User: The target is VapC, a ribonuclease from Actinomycetes, and the binder is a nanobody.

Target sequence: MTVHEAAVVDTNVIAALSRYDAAELPDRILITAITLGELSFGPHATEDPMRRAGRVGLLQHVEATFDPLPYDQSAARIYGQLCAAVRAAGREPRKRAVDLMIAATAVSNQLPLYTANPDDFKGTEGIVDVVGVGPKPNSL

Starting nanobody: QLQLVESGGGLVQAGGSMRLSCAASGTIYGATVGWHRQAPGKQRELVAKIFFDNTGYDDSVKGRFTISRDNTKNTVYLQMNSLKVEDTAVYYCAAYANTPSTSDYWGQGTQVTVSS

Where do they meet?

Reply: The site combines a largely nonpolar patch around target L17, I29, T65 and F66, accessible backbone from A22 to I29, and the charged pair D27 and R28. Numbering is sequential along each chain, not by an antibody scheme. All structures and binding effects here are computed predictions rather than experimental measurements.

User: What does G56->Y + D104->K do, in CDR2 and CDR3?

Reply: It is predicted to destabilize the complex greatly relative to the parent, meaning the best design so far. Binder G56 lies beside target D21, A22 and A23, while D104 forms a salt bridge with target R28, close to the like charge of E5. The candidate has no reliable pose. Tyrosine may crowd the target loop, or lysine may repel R28.

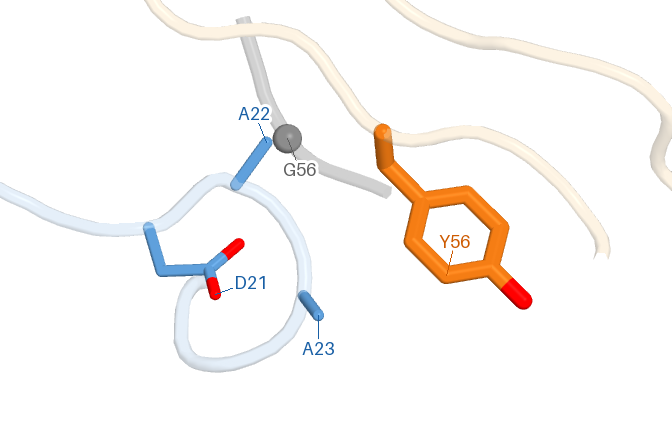
G56->Y beside target D21, A22 and A23, with the old residue gray, the new one orange and the target blue. Throughout, dashed lines are the polar contacts of just the one model drawn; a bond that most other predictions lack is treated as absent in the text.

User: And K49->M + F51->L, in CDR2?

Reply: The calculation strongly disfavors the pair and cannot place it confidently. Binder K49 forms a salt bridge with target D27 and hydrogen bonds to the backbone of A22, L25 and P26, which methionine cannot reproduce. Binder F51 rests against target L17, I29, T65 and F66, a patch leucine may be too small to cover.

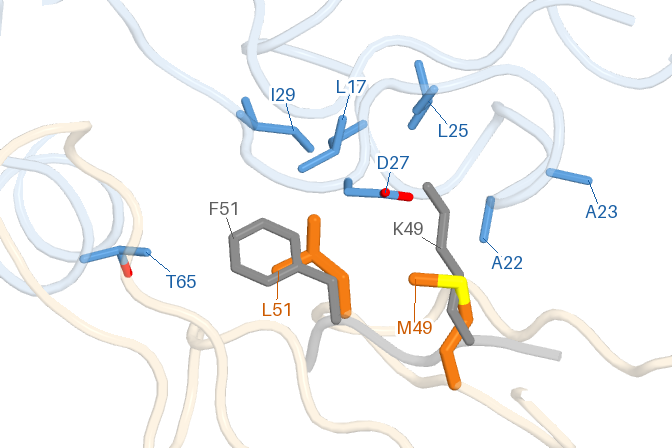
K49->M + F51->L with target L17, A22, D27, I29 and T65.

User: What about N54->F in the same loop?

Reply: It is predicted to bind more weakly. Asparagine hydrogen-bonds to the backbone of target L17 and Y20 and touches A22. Phenylalanine instead lies against L17 and S18, and its bulky ring may fit too poorly to repay those losses.

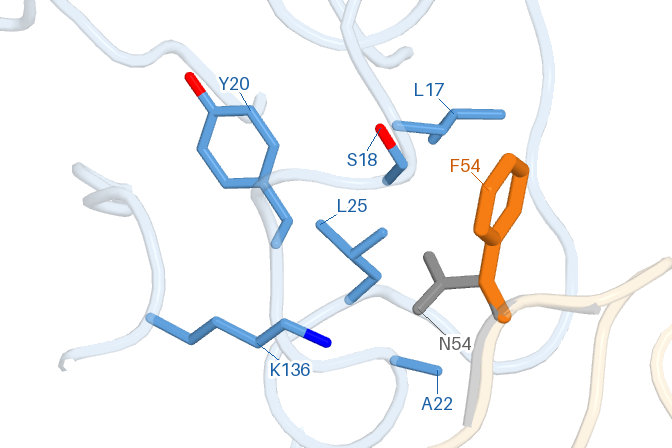
N54->F with target L17, S18, Y20 and A22.

User: How does N98->P in CDR3 fare?

Reply: It is predicted to stabilize the complex and becomes the parent. Asparagine touches target I29 and F66 and hydrogen-bonds to the I29 backbone. Proline gives up that bond and sits against T65 and F66, while binder Y96 gains contact with target E5. The ring probably suits this nonpolar surface and may stiffen CDR3 in a useful shape.

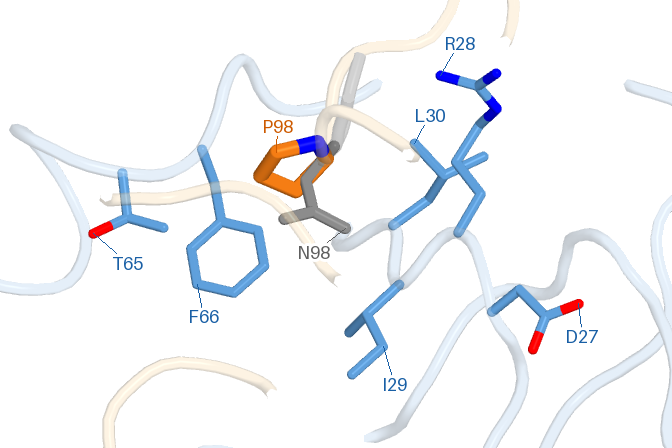
N98->P with target I29, T65 and F66.

User: What happens with F51->L + T55->V in CDR2?

Reply: Much weaker binding is predicted. Leucine keeps target L17 and I29 but loses T65 and F66, while valine preserves the backbone-to-backbone hydrogen bond with target A22. Binder Y29, F52 and N54 pick up target H61, L17 and S18 respectively, and binder Y96 loses E5. Poorer coverage of the nonpolar patch is a plausible cause, though valine could contribute.

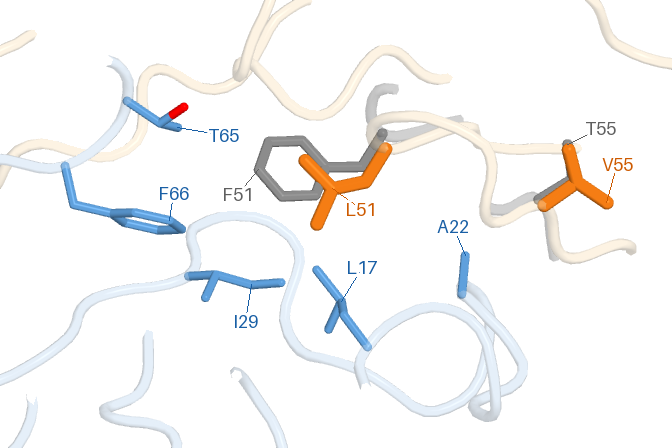
F51->L + T55->V with target L17, A22, I29, T65 and F66.

User: And K49->W alone?

Reply: It is strongly disfavored, with no dependable pose. Tryptophan cannot replace lysine's salt bridge to target D27 or its multiple backbone hydrogen bonds. This suggests that the spot needs a slender, positively charged donor.

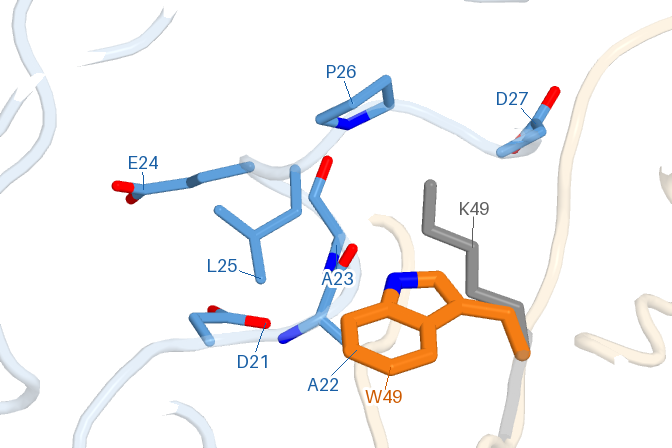
K49->W laid onto the parent's pose, near target A22, L25 and D27.

User: What about G30->L in CDR1 + T99->S in CDR3?

Reply: This candidate is predicted to bind far more weakly. Binder G30 only grazes target T65, and T99 leans on target D67. Leucine may lack room or restrict a turn that glycine allows, but without a trustworthy pose the cause stays open.

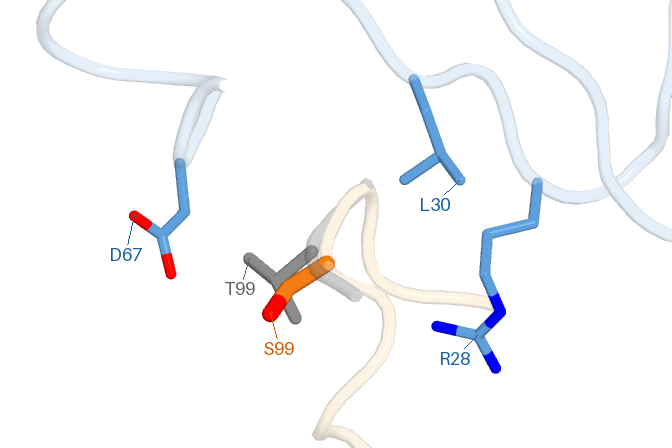
T99->S with target R28, L30 and D67.

User: What does T32->K do in CDR1?

Reply: The calculation predicts a large destabilization. Threonine fits against target D27 and hydrogen-bonds to its backbone, whereas the lysine candidate finds no convincing placement. Although its charge complements D27, lysine is probably too long for that close fit.

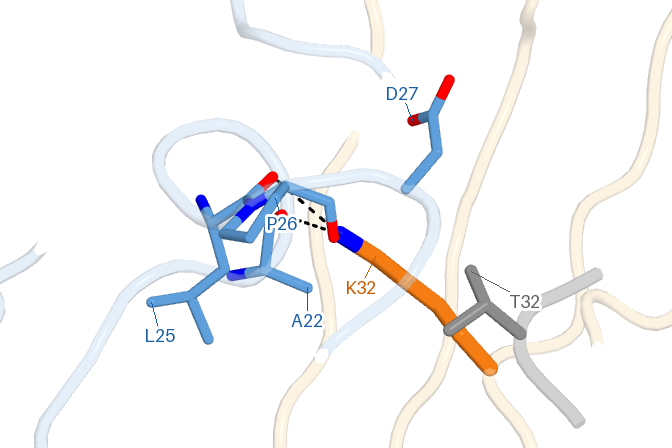
T32->K with target L25, P26 and D27.

User: And F52->G in CDR2?

Reply: It is predicted to bind more weakly. Phenylalanine covers target H61 and T65, while glycine makes no lasting contact, and binder Y96 also loses target E5. The ring seems to provide useful buried surface.

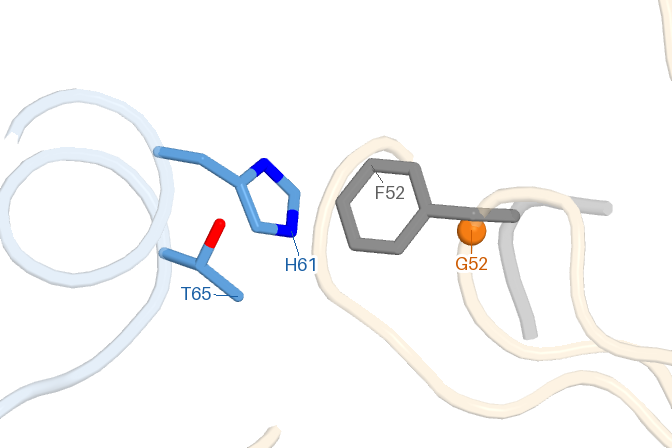
F52->G with target H61 and T65.

User: How about S103->W in CDR3?

Reply: The calculation disfavors it. Serine and tryptophan both merely brush target R28, so the contacts do not explain the difference.

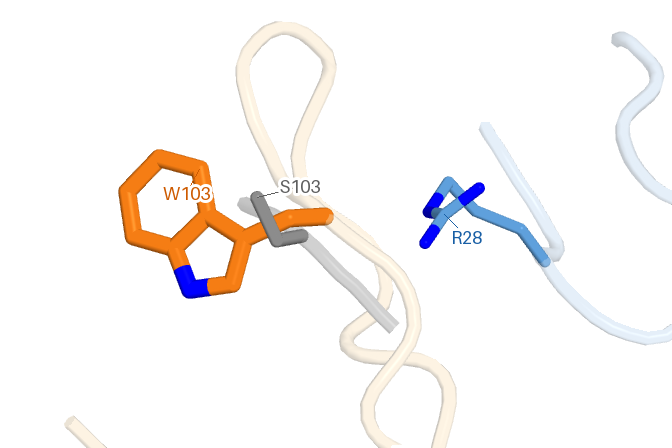
S103->W beside target R28.

User: What comes of F52->N in CDR2 + Y96->R in CDR3?

Reply: The pair is predicted to destabilize the complex substantially. Asparagine trades the ring's packing against target H61 and T65 for a hydrogen bond to H61. Arginine forms salt bridges with target E5 and D27, where tyrosine lies against both and R28. Binder N54 also loses target A22. The new polar bonds may not repay the lost aromatic packing and the cost of shedding water.

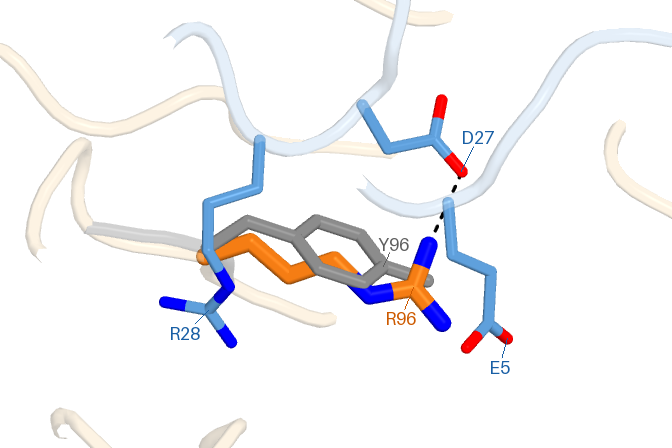
Y96->R with target E5, D27 and R28.

User: And N54->V in CDR2 + T99->R in CDR3?

Reply: This candidate is predicted to bind more tightly and becomes the parent. Valine gives up asparagine's hydrogen bonds and nestles against target L17 and A22, perhaps fitting better than bulky phenylalanine. Arginine retains the contact with target D67, where its charge may help, though no salt bridge appears. Either replacement could account for the gain.

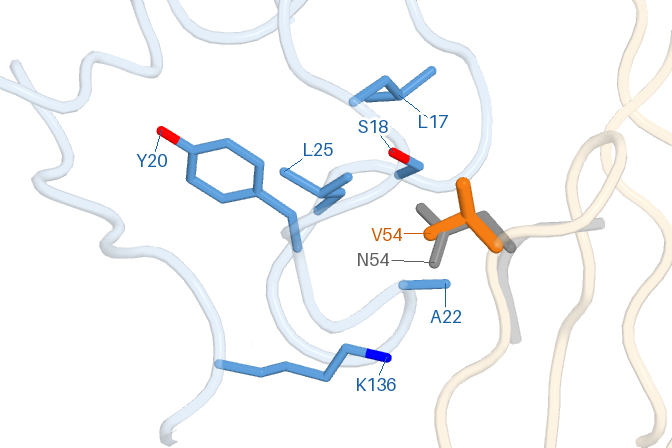
N54->V with target L17, Y20 and A22.

User: What about G56->P + Y57->H in CDR2?

Reply: It is heavily disfavored and has no reliable pose. Both original residues only skim the target loop around D21 and A23, so lost contacts explain little. Proline might distort the backbone next to binder T55, which bonds to target A22.

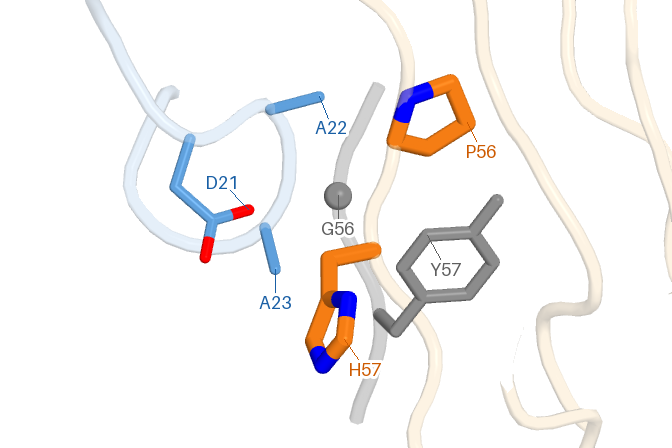
G56->P + Y57->H with target D21, A22 and A23.

User: How does G56->R in CDR2 + A97->V in CDR3 fare?

Reply: Far weaker binding is predicted, and its placement is uncertain. Binder A97 hydrogen-bonds through its backbone to target R28, an arrangement branched valine might disturb. Arginine may not fit where glycine passes target A22. Tyrosine, proline and arginine together suggest little tolerance at binder position 56, but each comes with a second replacement.

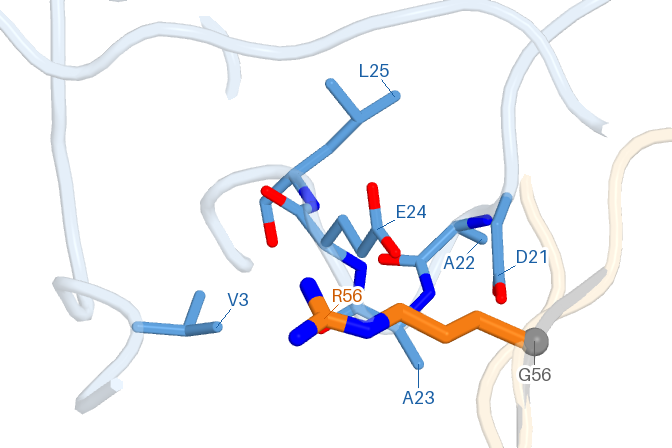
G56->R laid onto the parent's pose, near target D21, A22 and A23.

User: What does A31->L in CDR1 + S103->P in CDR3 do?

Reply: The calculation favors it, making it the parent. Neither alanine nor leucine holds a steady target contact. Proline's backbone accepts a hydrogen bond from target R28, which serine hardly reaches. The ring may orient that backbone, though leucine could also help within the nanobody.

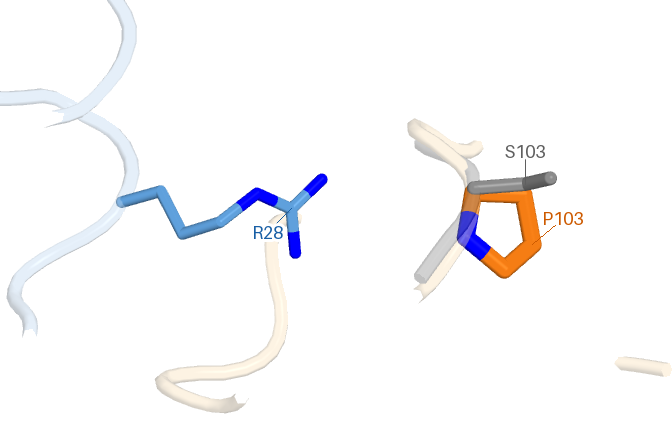
S103->P beside target R28.

User: And P98->T in CDR3?

Reply: It is predicted to destabilize the complex severely. Proline rests on target T65 and F66, while threonine yields no credible pose. Since asparagine also supports a pose here, threonine's branched shape may matter alongside the lost rigidity.

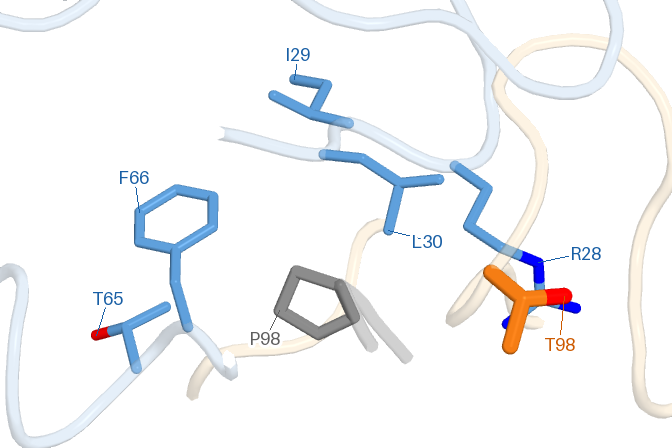
P98->T laid onto the parent's pose, near target I29, T65 and F66.

User: Which design is best overall?

Reply: It carries A31->L + N54->V + N98->P + T99->R + S103->P. It is predicted to bind much more tightly than the starting nanobody, with a confidently modelled interface.

Final sequence: QLQLVESGGGLVQAGGSMRLSCAASGTIYGLTVGWHRQAPGKQRELVAKIFFDVTGYDDSVKGRFTISRDNTKNTVYLQMNSLKVEDTAVYYCAAYAPRPSTPDYWGQGTQVTVSS

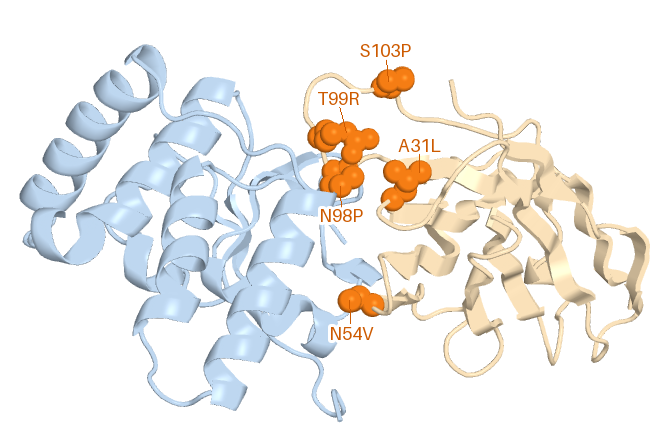
The final complex, with the target pale blue, the binder pale orange and the side chains that differ from the start as orange spheres.

User: What does this target want from a binder?

Reply: The predictions favor nonpolar cover from target L17 to F66: aromatic rings at binder 51 and 52, proline at 98 and probably compact valine at 54. Around target D27, they favor the binder's short, polar T32 and positively charged K49, with T55 pairing its backbone with target A22 nearby. Target R28 is held by binder Y96, the D104 salt bridge and hydrogen bonds from A97, T102 and P103, while binder R99 and P100 meet target D67 and L69.

They argue against removing those aromatics or K49, lengthening T32, or putting large rings at binder 54 or 103. On evidence from paired replacements only, they also favor keeping binder G56 and not trading aromatic packing for extra salt bridges.